Client: The target is an HMA domain-containing protein from Campylobacterota.

Target sequence: MQKNVSKTNNGVKISFLGEVQKQNIVQMVQNCATGECECMSDTTKAKIREMRVEGADGNVELNLEGEVSVEEIREALSRSKVLKGE

Starting nanobody: EVQLVESGGGVVQPGGSLRLSCAASGFTFSKKSMHWYRQAAGIERELIASITTKGRTSYVDSVKGRFTISRDNSENTMYLQMNSLRAEDTGLYYCAAWVLRPGPYVTVVMYWGQGTLVTVSS

This is the structural model for those sequences.
Amino acid sequence: MQKNVSKTNNGVKISFLGEVQKQNIVQMVQNCATGECECMSDTTKAKIREMRVEGADGNVELNLEGEVSVEEIREALSRSKVLKGE
Amino acid sequence: EVQLVESGGGVVQPGGSLRLSCAASGFTFSKKSMHWYRQAAGIERELIASITTKGRTSYVDSVKGRFTISRDNSENTMYLQMNSLRAEDTGLYYCAAWVLRPGPYVTVVMYWGQGTLVTVSS
């Protein structure tokens, strides 16, 4: 699985290509919304206003709207348990 | 329809206390983490406290030991007890939650209310 993190006008976009299921990305987002996710700092969470999952298995996009940096999102992805088996 | 309504703000002297409430409706309160934000004039809104569905709390350093977040799932209400208030605590206080928005994509959006004003002055 390939992950690409890039800056957008309104935040950060993460592209997941290859061996990835959309439902795994959806679950990751839902876990953060319930407070069950430990991957992001409280400061990073406070800066995100919207998380949107698009695409299909093998080509999934996660759009984060907010005043977040590519670096802090890249670090959060490295700690995500949902994405550990790539 | 998601609604979050803050109350309990007011004018208080330094060293005083206030208790804020956040009444929630339009989503399953017991299944969402809840948050308090504040905004002082000319500054961006900042997260100050959070409470998970299981009651685990977190705070920014500037309020630790002075503010206590809590929730009552039977009343769909979150609280913020603010003690030892300082002038720098003056601002508009918002409660907030992440809620799934209906639509063609899986979208999770943070909702917050109109806010309640806290003024700490002598």

Consultant: Every structure and outcome here is a computed prediction, and none is an experimental measurement.

Client: The first step is S33Q+R56K+Y105R+V109L in the binder. Should I worry about binding?

Consultant: Yes, it is predicted to worsen. In the starting design, S33 in CDR1 hydrogen-bonds to the backbone of target T34 and G35, and R56 in CDR2 grazes that glycine. In CDR3, Y105 rests on target R52 and E54, and V109 on target E50. The variant cannot be placed reliably, so no single replacement can be blamed. The starting design remains the parent, the best so far, on which each step builds.

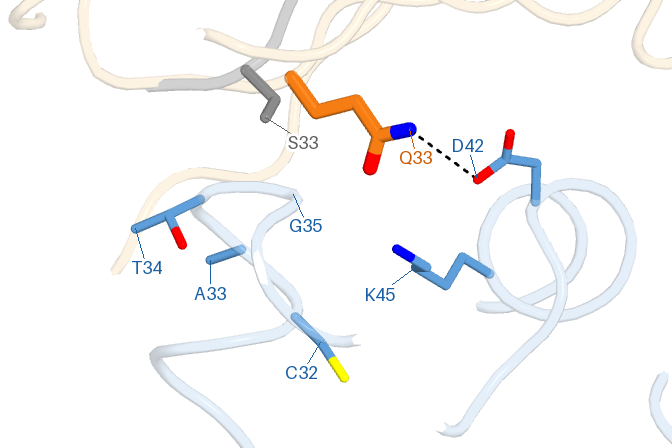
Binder S33Q near target T34 and G35, with the old side chain gray, the new one orange and target residues blue. Throughout, dashed lines are the polar contacts of just the one model drawn; the discussion ignores those that don't recur across predictions.

Client: Is T53Q bad news for binding?

Consultant: Neither good nor bad, by the prediction. T53 in CDR2 only brushes target T34 and E36, and glutamine finds no lasting contact. Binder S33 also loses its hydrogen bond to target G35, at no evident cost. The parent stays.

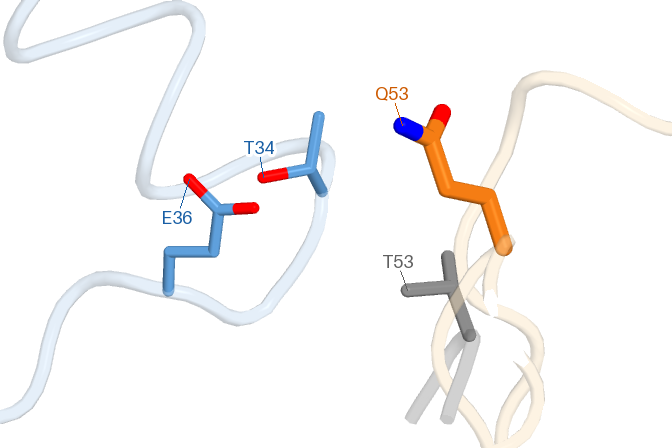
Binder T53Q beside target T34 and E36.

Client: Does R101G+T107S+V109T+M110G bind more tightly than the parent?

Consultant: No, predicted binding is weaker. In the parent's CDR3, R101 forms a salt bridge with target E50, T107 and V109 lie against that same glutamate, and M110 pairs backbone to backbone with target R49. The variant has no trustworthy pose. Removing the charge and adding two flexible glycines may loosen the loop, though these effects cannot be separated. The set is dropped.

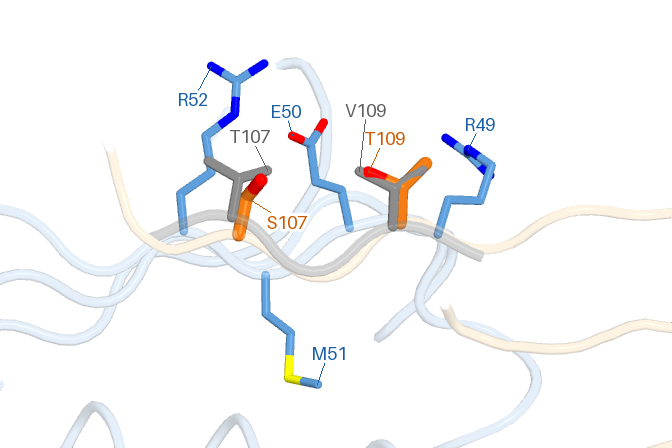
Binder T107S and V109T along target R49 to R52.

Client: Does R101D sacrifice binding strength?

Consultant: Yes, modelled strength falls. The arginine that pairs with target E50 becomes an acid, and the binder no longer docks convincingly. Losing the arginine may be enough, with repulsion between the acids a possible extra cost. R101 stays.

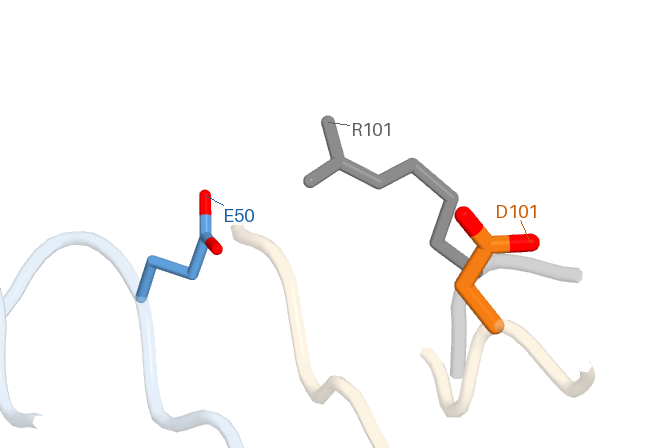
Binder R101D with target E50.

Client: Does S33I give the target a stronger partner?

Consultant: No, an equivalent one is predicted. Serine's hydrogen bonds to the backbone of target T34 and G35 give way to isoleucine packing against the same residues, apparently an even trade. The parent is unchanged.

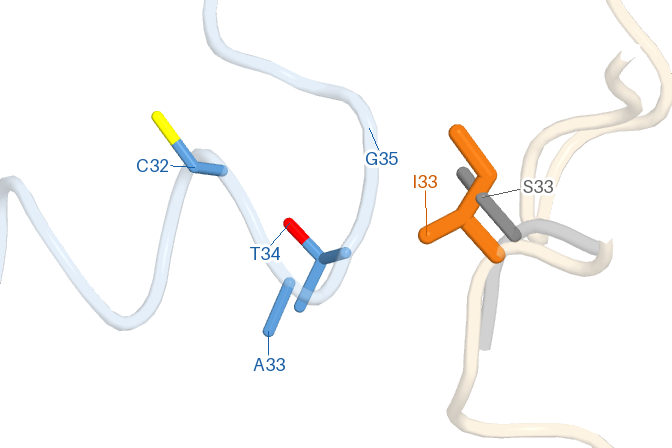
Binder S33I beside target C32 to G35.

Client: Should I worry that W98Y might wreck binding?

Consultant: No, it seems to leave predicted binding alone. W98 in CDR3 spreads across target A33 and I48 through M51. Tyrosine still touches target A33, I48 and M51, and adds hydrogen bonds to the backbone of target K45 and I48, which may compensate for its smaller ring. It is not carried forward.

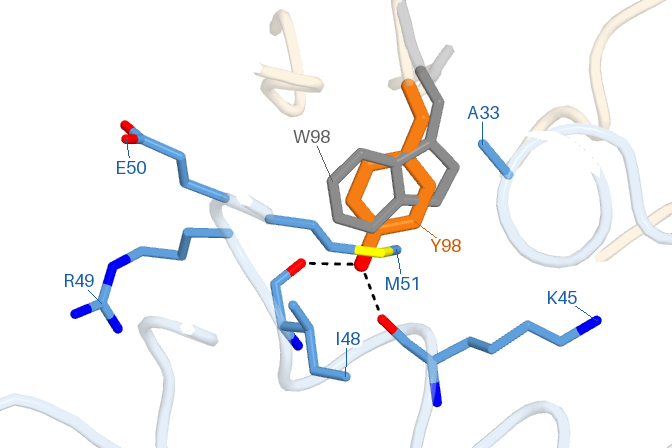
Binder W98Y among target A33, K45, I48 and M51.

Client: Is T107W bad news?

Consultant: Yes, the prediction is unfavorable. T107 sits against target E50, between binder V106 and V108, whose backbones pair with target V53 and M51. With tryptophan, no dependable pose emerges. Its bulk may disturb this pairing of strands, which a β-branched threonine generally suits. The parent keeps T107.

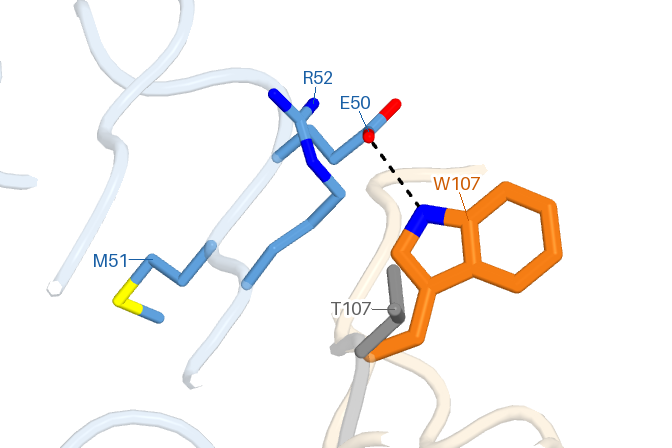
Binder T107W beside target E50, M51 and R52.

Client: Does the Y105Q variant bind more tightly?

Consultant: No, computed binding is essentially unchanged. Tyrosine lies across target R52 and E54, whereas glutamine keeps only E54 and hydrogen-bonds to it. The salt bridge from binder R101 to target E50 also disappears. The new bond may offset these losses, but the parent stands.

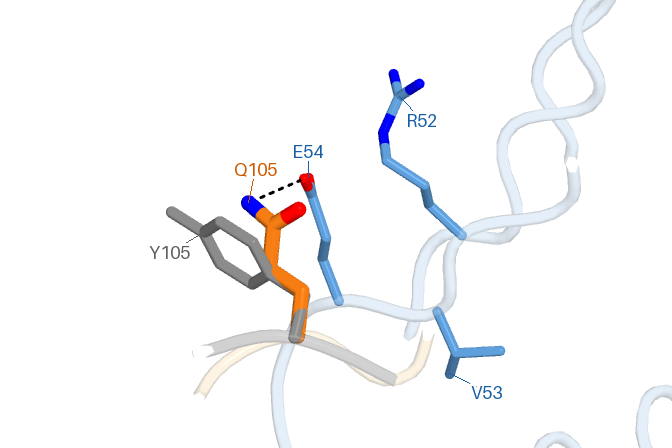
Binder Y105Q beside target R52, V53 and E54.

Client: Does R101N cost binding strength?

Consultant: Yes, it is expected to. Neutral asparagine cannot form the salt bridge to target E50, and the pose becomes uncertain. Since both aspartate and asparagine fare worse, arginine's charge or reach probably matters, and it stays. The bridge may not be the whole explanation, because Y105Q loses it without a net penalty.

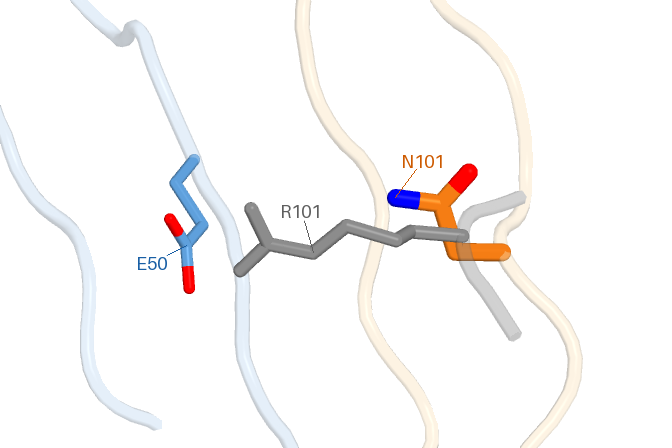
Binder R101N with target E50.

Client: Would S33T make a stronger partner for the target?

Consultant: No, the model gives an equivalent one. Threonine retains a hydroxyl and the bond to target T34's backbone, and trades the bond to target G35 for packing against T34. The parent keeps serine.

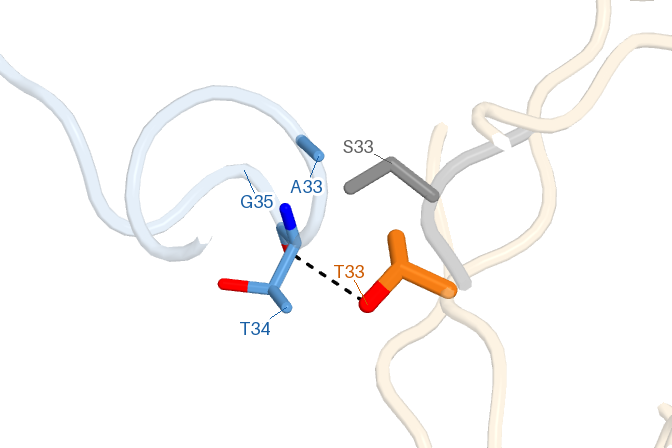
Binder S33T beside target A33, T34 and G35.

Client: Should I be concerned about S33K?

Consultant: No, predicted binding holds about level. In place of serine's bonds, lysine makes a backbone hydrogen bond with target A33 and leans on target G35, although its charge comes close to the likewise positive target K45. This binder position tolerates quite different side chains, but none of those tried displaces the parent.

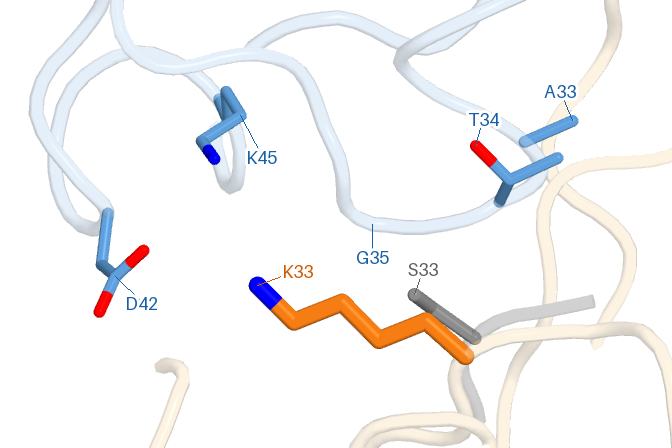
Binder S33K with target A33, G35, D42 and K45.

Client: Is K32Y+S58H+V109T+M110H bad news for binding?

Consultant: No, it is predicted to be good news, and it becomes the parent. In CDR1, K32 has no stable contact, while tyrosine settles against target A33. In CDR2, S58H gives up a hydrogen bond to target D42 for a glancing touch.

In CDR3, V109T turns packing against target E50 into a hydrogen bond, as suits a hydroxyl beside a carboxylate. M110H keeps the backbone pairing with target R49, packs against that residue and adds hydrogen bonds to the backbone of target K45 and I48. Better polar matching plausibly helps, but no replacement can be credited alone.

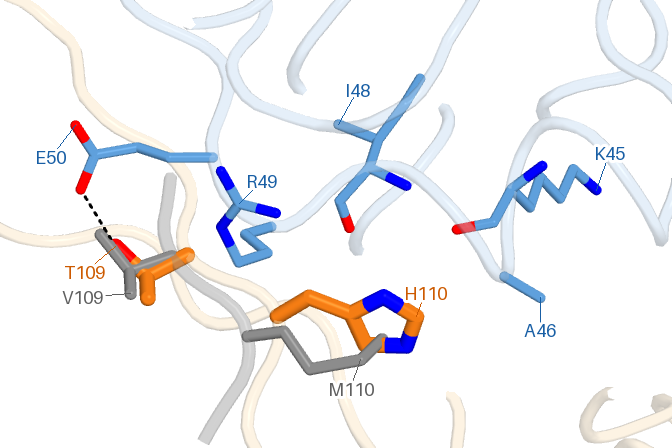
Binder M110H and V109T with target K45, I48, R49 and E50.

Client: Does W98L bind more tightly than this new parent?

Consultant: Yes, it is modelled to bind more tightly, and it is carried forward. Leucine keeps tryptophan's contacts with target A33 and M51, gives up I48 through E50, and gains target C32. A compact hydrophobic side chain may fit better between the target's helix and strand, particularly with binder H110 now engaging target I48 and R49. W98Y has a different parent, so the two are not directly comparable.

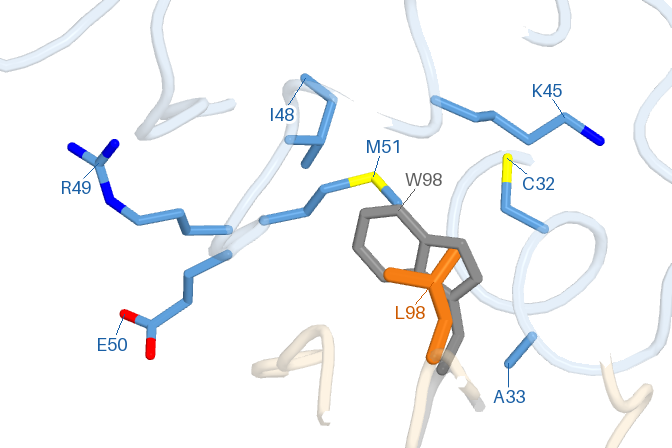
Binder W98L among target C32, A33, I48 and M51.

Client: On this parent, does T53Q sacrifice strength?

Consultant: No, predicted strength is preserved. T53 now rests against target T34. Glutamine does too and adds a backbone hydrogen bond there, while binder L98 loses touch with target C32. Such a bond does not require glutamine's side chain, and the parent keeps threonine.

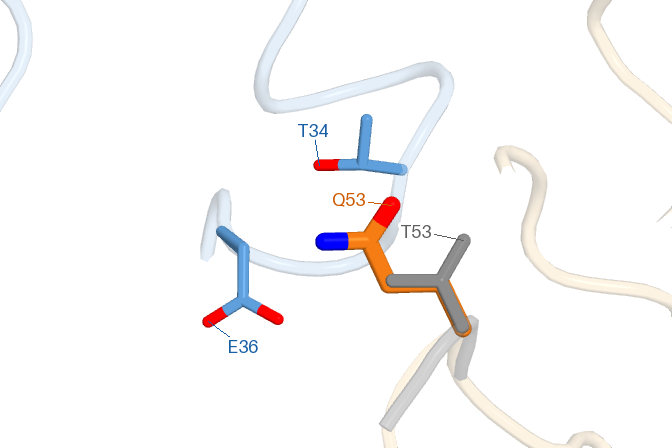
Binder T53Q with target T34 and E36.

Client: Does K31N+H58N+Y105L+T107N give the target a stronger partner?

Consultant: No, a far weaker one is predicted. Binder positions 31 and 58 only skim the target before and after, near its T34 and D42 respectively. Leucine at 105 loses tyrosine's hold on target R52 and E54. Asparagine at 107 still meets target E50 and adds R52, but binder T109 loses its hydrogen bond to E50. Those CDR3 losses are plausible causes, though nothing isolates them. The set is dropped.

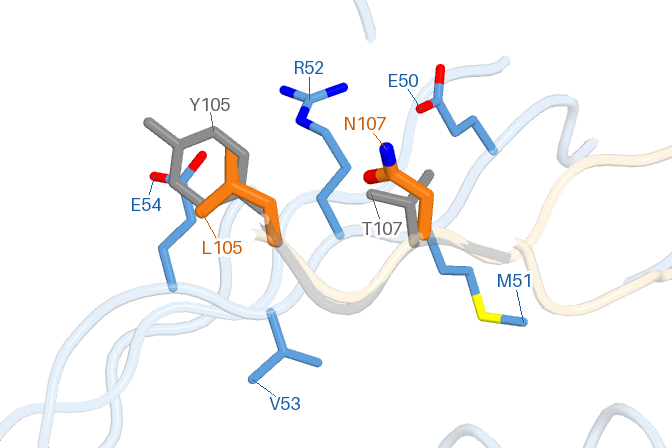
Binder T107N and Y105L along target E50 to E54.

Client: Should I worry about what P102R does to binding?

Consultant: No, it is predicted to enhance it, and it is kept. P102 in CDR3 has no persistent contact, and arginine only grazes target V26 and Q30. However, binder L100 now packs against target Q30. Removing proline's backbone constraint may let the loop settle against the helix, since arginine's own contacts explain little.

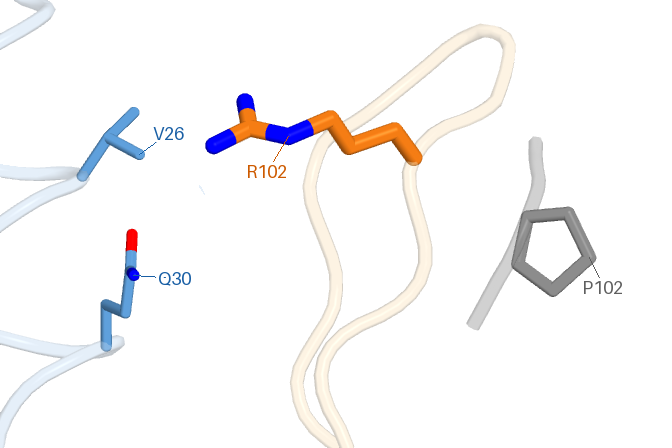
Binder P102R near target V26 and Q30.

Client: Which design ranks best overall?

Consultant: The one carrying K32Y+S58H+W98L+P102R+V109T+M110H. Its predicted binding is far better than the starting design's, and its interface is modelled with confidence.

Final sequence: EVQLVESGGGVVQPGGSLRLSCAASGFTFSKYSMHWYRQAAGIERELIASITTKGRTHYVDSVKGRFTISRDNSENTMYLQMNSLRAEDTGLYYCAALVLRRGPYVTVTHYWGQGTLVTVSS

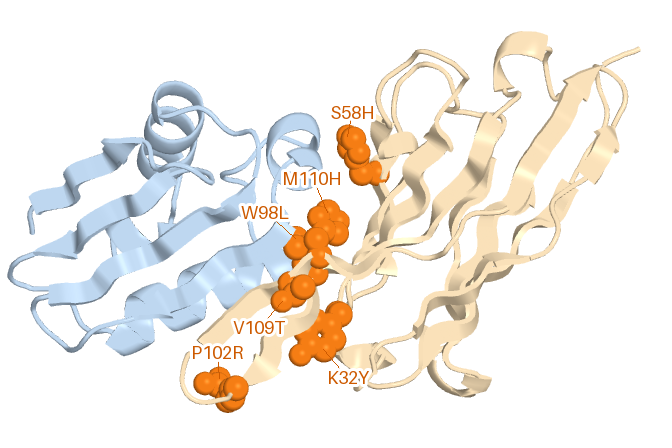
The whole final complex, with the target pale blue, the binder pale orange and side chains that differ from the start as orange spheres.

Client: What does this target want from a binder?

Consultant: The predictions favor a CDR3 that runs along the target's strand, with binder V106, V108 and H110 pairing their backbones with target V53, M51 and R49. The two valines also supply hydrophobic packing against target V26 and V29. Between them, compact T107 lies on target E50 and R52. Binder Y105 covers target R52 and E54, though glutamine is tolerated there in the starting design. Hydrogen-bonding side chains at binder 109 and 110 and an aromatic at 32 belong to the favored combination, with the evidence applying only to the group.

Toward the target's helix, the predictions favor leucine over tryptophan at binder 98 and arginine over proline at 102, with binder L100 meeting target Q30. Around this core, binder K54 forms a salt bridge with target E36, and framework Y37 and L47 rest on target A46 and D42.

The single replacements tried at binder 33 and 53 make little difference. What the predictions disfavor is exchanging binder R101 for aspartate or asparagine, putting tryptophan at 107, and combinations that strip several contacts from the CDR3 strand at once.